# Tuning a minibinder against a Bifidobacterium XRE family regulator

The binder covered a largely polar patch of short helices and connecting loops on an XRE family transcriptional regulator from Bifidobacterium. That surface offered a lysine and two arginines among several serines, threonines and glutamines. All structures and outcomes here were computed rather than measured, so real binding may differ.

Target sequence: MSVTNILVDSPTVGEKVKRLMGLNGLTQAEVAETLRCSRSTVSQKCTGRIAFSANEINELAELLHVSADVLLGRAPLEVK

Starting binder, 89 residues: NSEEEDDENVTLLDLLEFLEDLEKEIGDEGVEILKDFVEDLIEENGPDKPGFTEADIADDAKDLKGLKKKSPKKYKKIMKMMRKLLKKQ

Predicted complex (target, then binder):
């Protein structure tokens, strides 16, 4: 088995947020309003160009109905 | 029938293609930001609907201030395309 960078396949915080937005029927406009930033800034955060702040992670956890640990990668999306 | 004067054939895909070319040419952070936003709009709403409002255009213009200084003509074209998209509604 070749050594490949399998960590590249792990979802980023932004990828998790986009997936959870789809599951919750939320648009980037709604997230932008909640985080009080532009929709373009939300897109940047979701693509990983800009980091989410700790406050934003807290707000997103509530909005998306998950633990902040799930967003941060400290717990899996499927809770065990 | 004034199709060439009306140029109502602007889609989010047309805007994305222009932004992709511009990113390669100039490499402006604001262009990259808008490109990602347009990709998200296409994913959420499909390429035929704008998915944004006039307020969003004003907000996007802030991110493009660097481009406006580097290439005012390209900036104006982007703003024109976005406004045309809104008129299609």

The binder's second helix made most of the initial contacts, with help from the following loop and the third helix. Each mutant was built on the best design so far, called the working design, and compared with it.

## 1. Glu43Asp + Glu44Asn

This pair was predicted to be harmful. In the binder's second helix, Glu43 had only grazed target Lys18, while Glu44 had rested against target Gln28 and hydrogen-bonded to its backbone. The mutant could not be placed reliably. Both replacements were shorter and may have lacked reach, but their effects could not be separated.

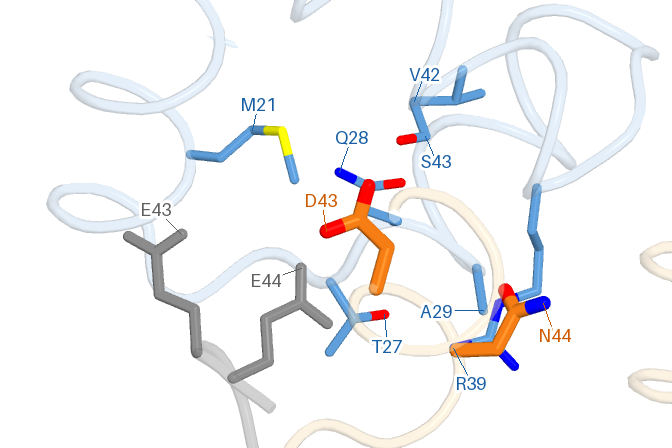
Glu43Asp + Glu44Asn overlaid on the earlier pose near target Thr27, Gln28 and Arg39, with old side chains gray, new ones orange and target residues blue. Here and below, any dashes link polar atoms that lie close in one sampled model; the text follows the consensus of the predictions, so the two can differ.

## 2. Asp56Ser

Asp56Ser came out behind in the prediction. From the third helix, Asp56 had lain against target Arg39, and with serine there the binding mode became uncertain. Losing an acid beside an arginine was a plausible cause.

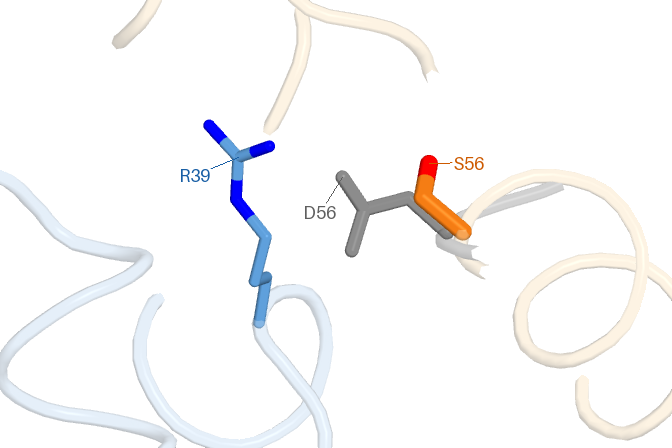
Asp56Ser superimposed on the earlier pose beside target Arg39.

## 3. Phe52Asp

The prediction put Phe52Asp behind. This loop phenylalanine had hardly touched target Arg39, yet the mutant had no dependable placement. So faint a contact did not explain the result; the ring may have supported the binder's own structure.

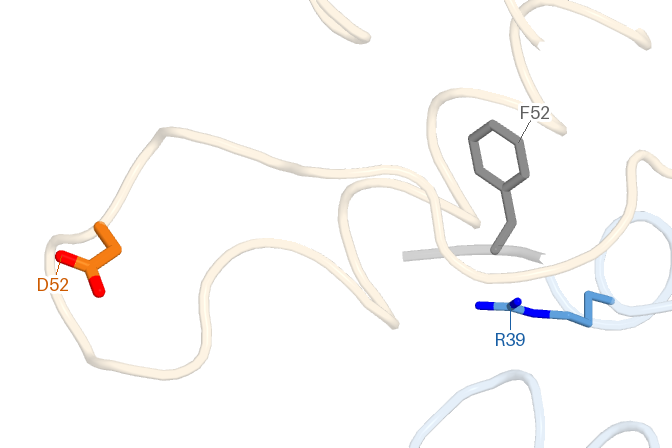
Phe52Asp and target Arg39, shown in the earlier pose.

## 4. Asp36Gly + Asp40His

Together these were predicted to be harmful, leaving no well-defined complex. Binder Asp36 had formed a salt bridge with target Arg49 and leaned on Thr47. One turn along, Asp40 had paired with target Lys18 and hydrogen-bonded to Gln28 and Ser43. Two acids disappeared at once, and glycine tends to loosen helices, so several causes were possible.

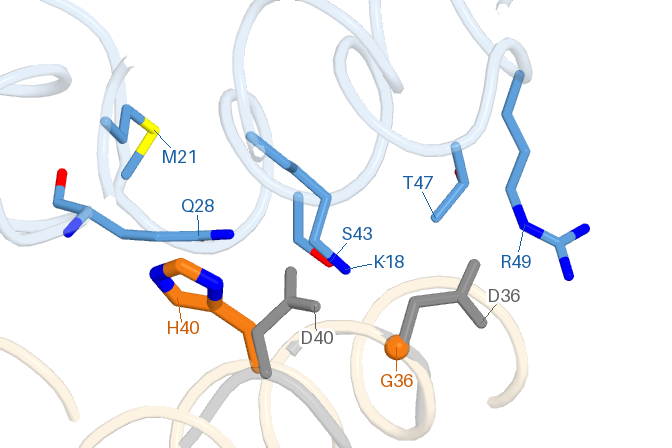
Asp36Gly + Asp40His overlaid on the earlier pose among target Lys18, Gln28, Ser43, Thr47 and Arg49.

## 5. Ile33Asp + Asp56Glu

This mutant also came out behind in the prediction. Binder Ile33 had nestled against target Gln44, and Asp56 against Arg39, but the new complex was too uncertain to read. Swapping a hydrophobic helix residue for a charge was the more drastic change, although the longer acid at 56 could also have mattered.

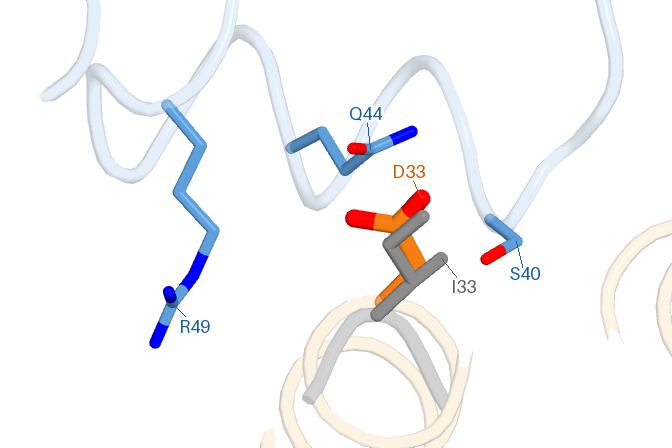
Ile33Asp in the earlier pose, with target Ser40, Gln44 and Arg49.

## 6. Glu44Leu

Glu44Leu was predicted to be harmful on its own, and the binder found no convincing position. Leucine suits a helix, but its side chain cannot reproduce a glutamate's hydrogen bond to the target Gln28 backbone. That suggested the site needed a polar tip as well as bulk.

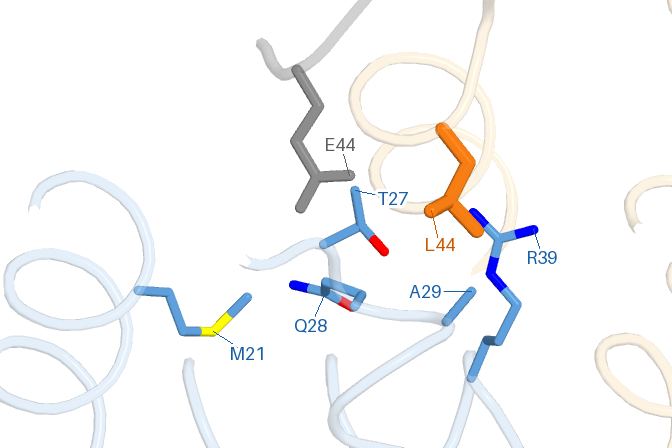
Glu44Leu laid over the earlier pose near target Thr27, Gln28 and Ala29.

## 7. Asp36Gln

Asp36Gln fell behind in the prediction. The aspartate had touched target Thr47 and paired with Arg49, whereas the glutamine mutant had no trustworthy binding mode. An amide can hydrogen-bond but cannot form a salt bridge, so the negative charge probably mattered here.

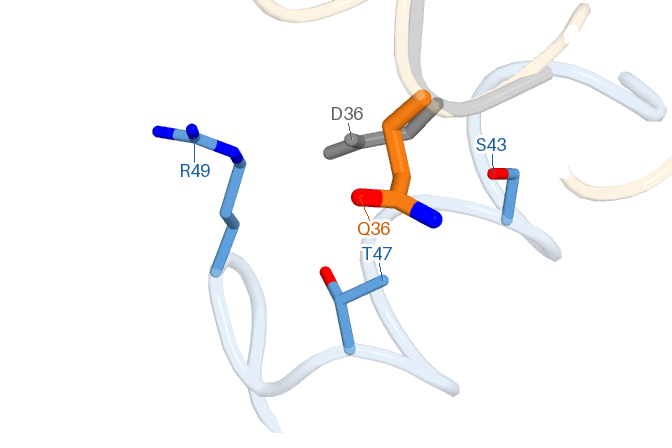
Asp36Gln with target Ser43, Thr47 and Arg49.

## 8. Asp63Ser

Asp63Ser came out ahead in the prediction and became the working design. In the third helix, Asp63 had brushed target Ser40, and the serine brushed Gln44 instead. The backbone hydrogen bond from binder Gly51 to target Arg39 was lost. These contacts did not account for the gain, though removing a charge from an acid-rich helix may have eased internal repulsion.

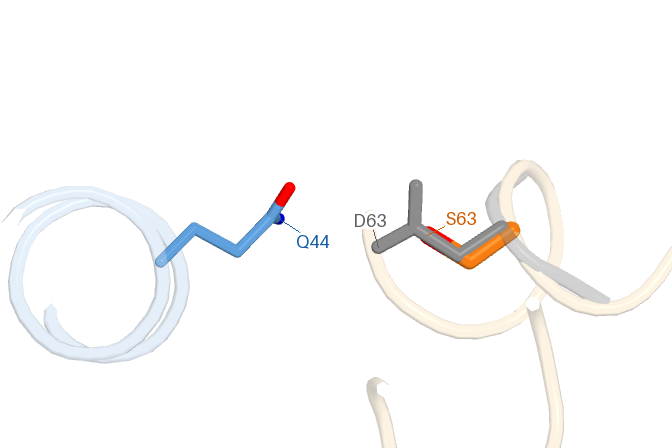
Asp63Ser near target Gln44, with the old binder superimposed on the new pose.

## 9. Asn45Asp

Asn45Asp was predicted to be helpful and was carried forward with Ser63. Asn45, in the second helix, had made no consistent contact with the target. The aspartate formed a salt bridge with target Arg39, and the Gly51 backbone bond to that arginine returned. Adding charge with almost no change in shape probably helped hold Arg39 in place.

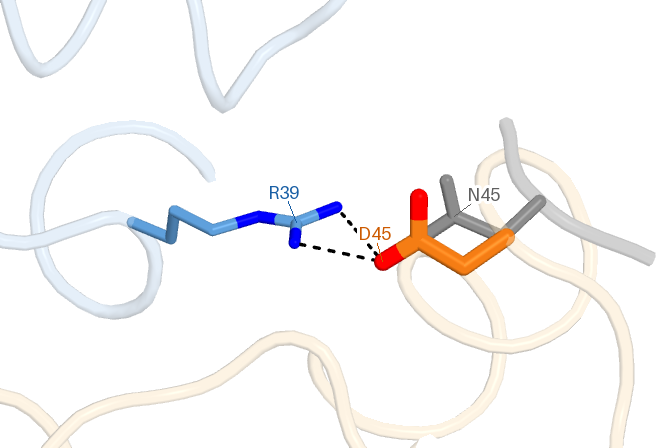
Asn45Asp beside target Arg39.

## 10. Phe52Leu

Phe52Leu came out far behind in the prediction. Phe52 had no lasting target contact in the working design, and leucine only skimmed target Arg39. The neighbors shifted, however: binder Leu41 lost its packing against Arg39 and Glu44 its salt bridge to it, while Asp56 traded a bond to the arginine's backbone for a salt bridge. As aspartate had also fared poorly here, the ring likely helped organize this region from within.

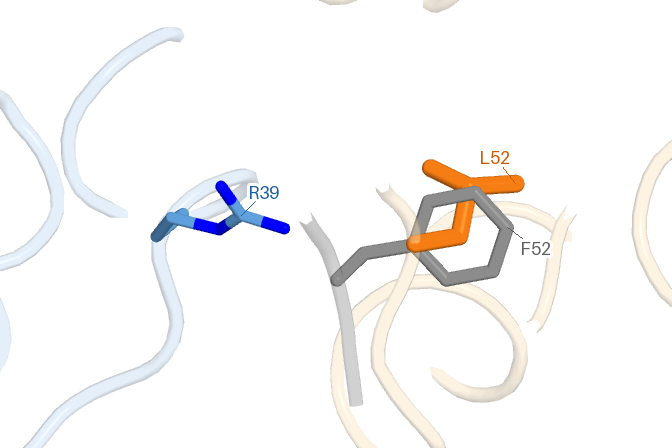
Phe52Leu next to target Arg39.

## 11. Asp40Phe + Leu41Val

The pair was predicted to be helpful and joined the working design. Binder Asp40 had made a salt bridge to target Lys18 and hydrogen bonds to Gln28 and Ser43. Phe40 instead lay against all three plus Val42, and its backbone hydrogen-bonded to Gln28. Val41 only grazed Gln28 and Arg39, where Leu41 had pressed against the arginine.

The salt bridges rearranged too. Binder Glu43 picked up target Lys18, and Asp56 paired with Arg39 as Glu44 let go of it. Asp56 lost its bonds to the target backbone at Arg39 and Ser40, and binder Lys87 came near the like-charged Arg39. The ring plausibly exploited the valine and the carbon stems of the polar side chains, but neither mutation was tested alone.

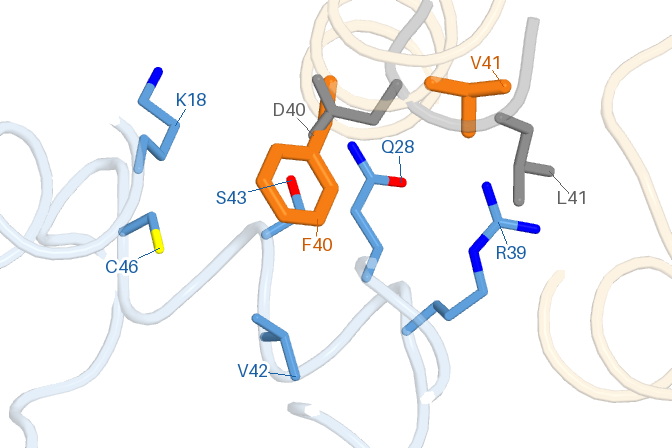
Asp40Phe + Leu41Val among target Lys18, Gln28, Arg39, Val42, Ser43 and Cys46.

## 12. Glu29Arg + Phe37Thr

This combination was predicted to be very harmful, with no reliable complex remaining. Binder Glu29 had lightly touched target Arg49, and Phe37 had covered Arg39, Ser40 and Ser43. Threonine offered much less surface, and the new arginine risked repelling Arg49. Either could have contributed.

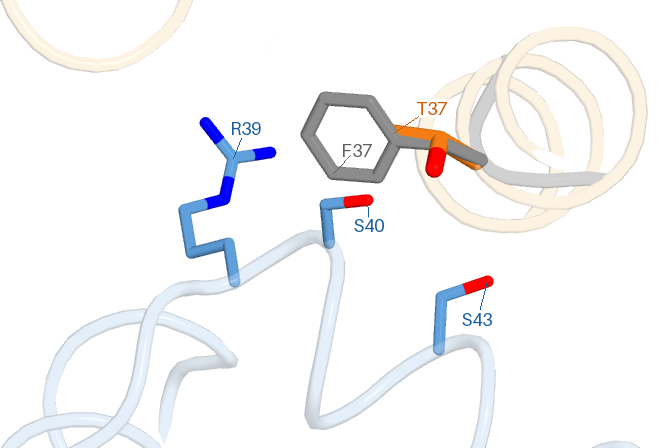
Phe37Thr overlaid on the earlier pose with target Arg39, Ser40 and Ser43.

## 13. Asp59His

Asp59His was predicted to be harmless, but it brought no clear gain and was not kept. From the third helix, Asp59 had hydrogen-bonded to target Ser38, and histidine rested against the same loop residue. Packing apparently made up for the lost bond.

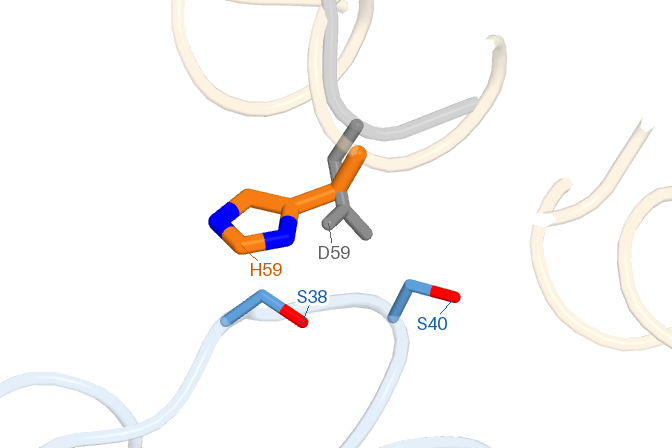
Asp59His near target Ser38 and Ser40.

## 14. Glu43Asn

The prediction left Glu43Asn far behind. Glu43 now formed a salt bridge with target Lys18, and with asparagine the binder's placement became doubtful. Asparagine is shorter, uncharged and less comfortable in a helix, so the loss could not be assigned to charge alone.

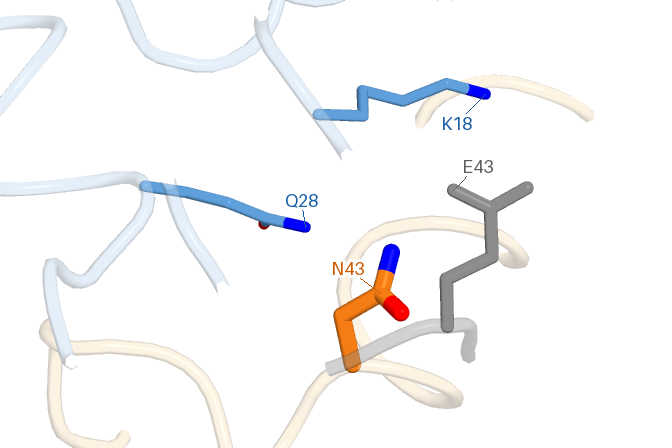
Glu43Asn in the earlier pose, with target Lys18 and Gln28.

## 15. Glu44Met + Asp59Phe

These mutations were predicted to be strongly harmful and gave no clear binding mode. Binder Glu44 had lain along target Thr27 and Gln28, bonding to the latter's backbone, while Asp59 had bonded to Ser38. Both new side chains were nonpolar. The earlier leucine result cast suspicion on position 44, without clearing Phe59.

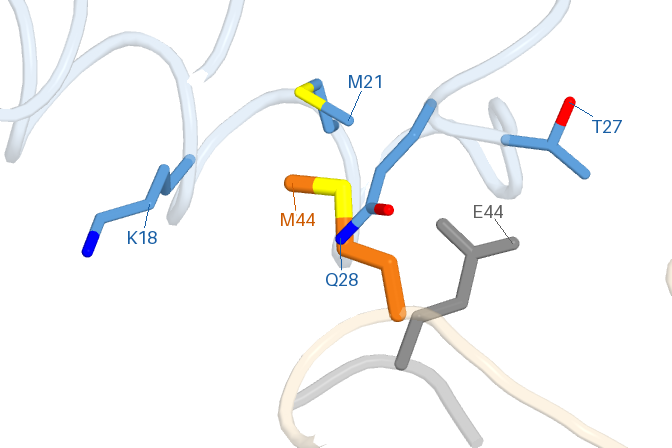
Glu44Met superimposed on the earlier pose near target Lys18, Met21, Thr27 and Gln28.

## 16. Phe37Leu

Phe37Leu came out far behind in the prediction. Leucine still touched target Arg39, Ser40 and Ser43, and binder Asp59 even gained a hydrogen bond to Ser40, so the contacts alone did not explain the drop. A broad, flat ring may have fitted this patch more closely than a branched side chain.

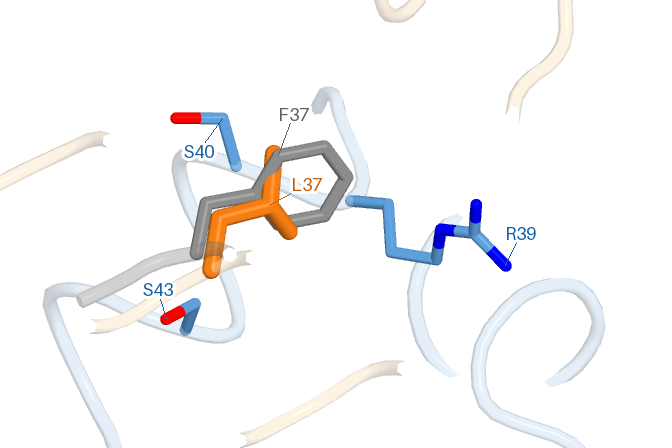
Phe37Leu against target Arg39, Ser40 and Ser43.

## 17. Glu44Lys

Glu44Lys was predicted to be very harmful, and the complex could not be modelled with confidence. Lysine is long enough to cover target Thr27 and Gln28, but its tip cannot accept a backbone hydrogen bond as glutamate's can. It also brought positive charge toward an already basic surface.

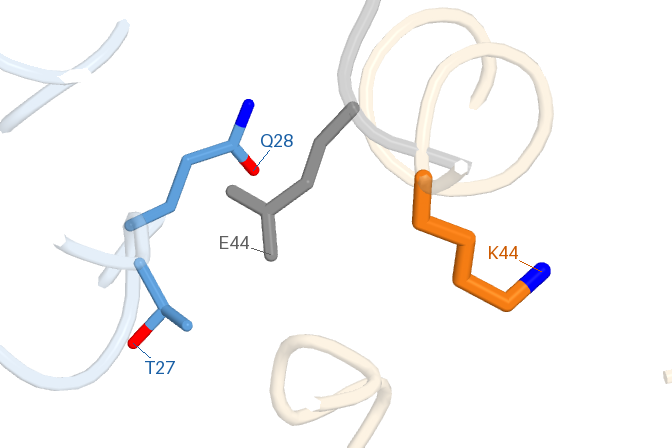
Glu44Lys overlaid on the earlier pose beside target Thr27 and Gln28.

## 18. Asp36Glu + Glu43Gln

This pair was predicted to be harmless, finishing about level, and the working design stayed unchanged. Glu36 kept the salt bridge to target Arg49 and added packing and a hydrogen bond with Thr47. Binder Glu29 also paired with Arg49, while Gln43 gave up the salt bridge to target Lys18 and scarcely reached it. Gains may have offset a loss, or side-chain length may have mattered more than charge at 43.

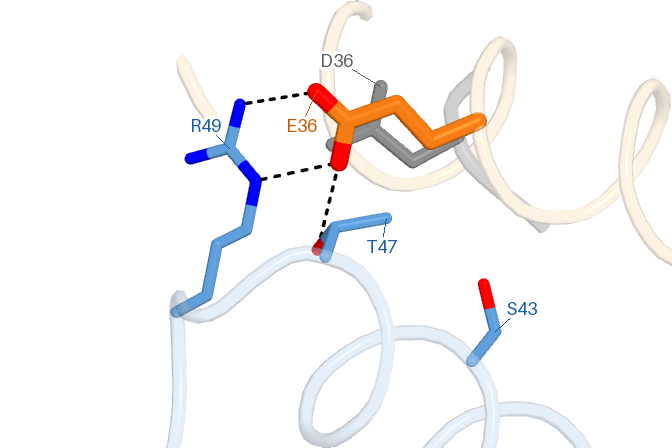
Asp36Glu with target Ser43, Thr47 and Arg49.

## The best design and what this target wants

The best design was mutant 11, carrying Asp40Phe + Leu41Val + Asn45Asp + Asp63Ser. It came out far ahead of the start in the prediction, with a confidently modelled interface.

Final sequence: NSEEEDDENVTLLDLLEFLEDLEKEIGDEGVEILKDFVEFVIEEDGPDKPGFTEADIADDAKSLKGLKKKSPKKYKKIMKMMRKLLKKQ

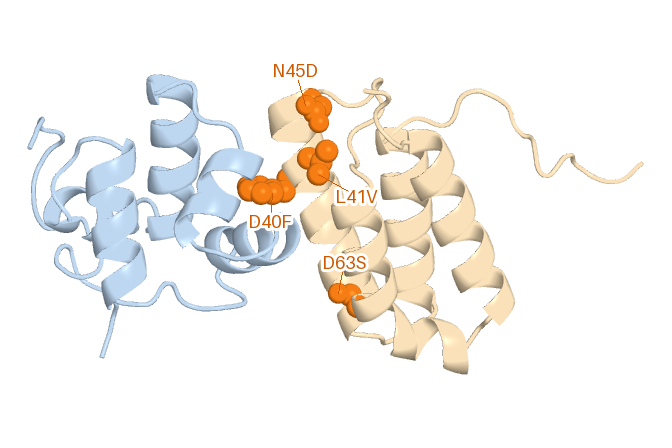
The whole final complex, with the target pale blue, the binder pale orange and the side chains that differ from the start as orange spheres.

The predictions favored a second helix with an aromatic center and acidic flanks. Binder Phe37 covered target Arg39, Ser40 and Ser43, where even leucine was a poor substitute. Phe40, favored together with Val41, covered Lys18, Gln28, Val42 and Ser43, and Ile33 added packing against Gln44 and Arg49.

Around that center, the modelled interface matched acids to the target's basic residues: Glu32 and Asp36 to Arg49, Glu43 to Lys18, and Asp56 to Arg39. An acid at 45 was also favored, although its salt bridge was not among the final model's contacts. Position 44 did best as glutamate, reaching the target Gln28 backbone. Away from the second helix, the predictions preferred Phe52 and Ser63 despite their minimal target contact, and accepted aspartate or histidine at 59.

The changes to avoid, as far as the predictions went, were shrinking the rings at 37 or 52, removing the acid at 36 or 56, shortening the side chain at 43, and putting a nonpolar or positive residue at 44.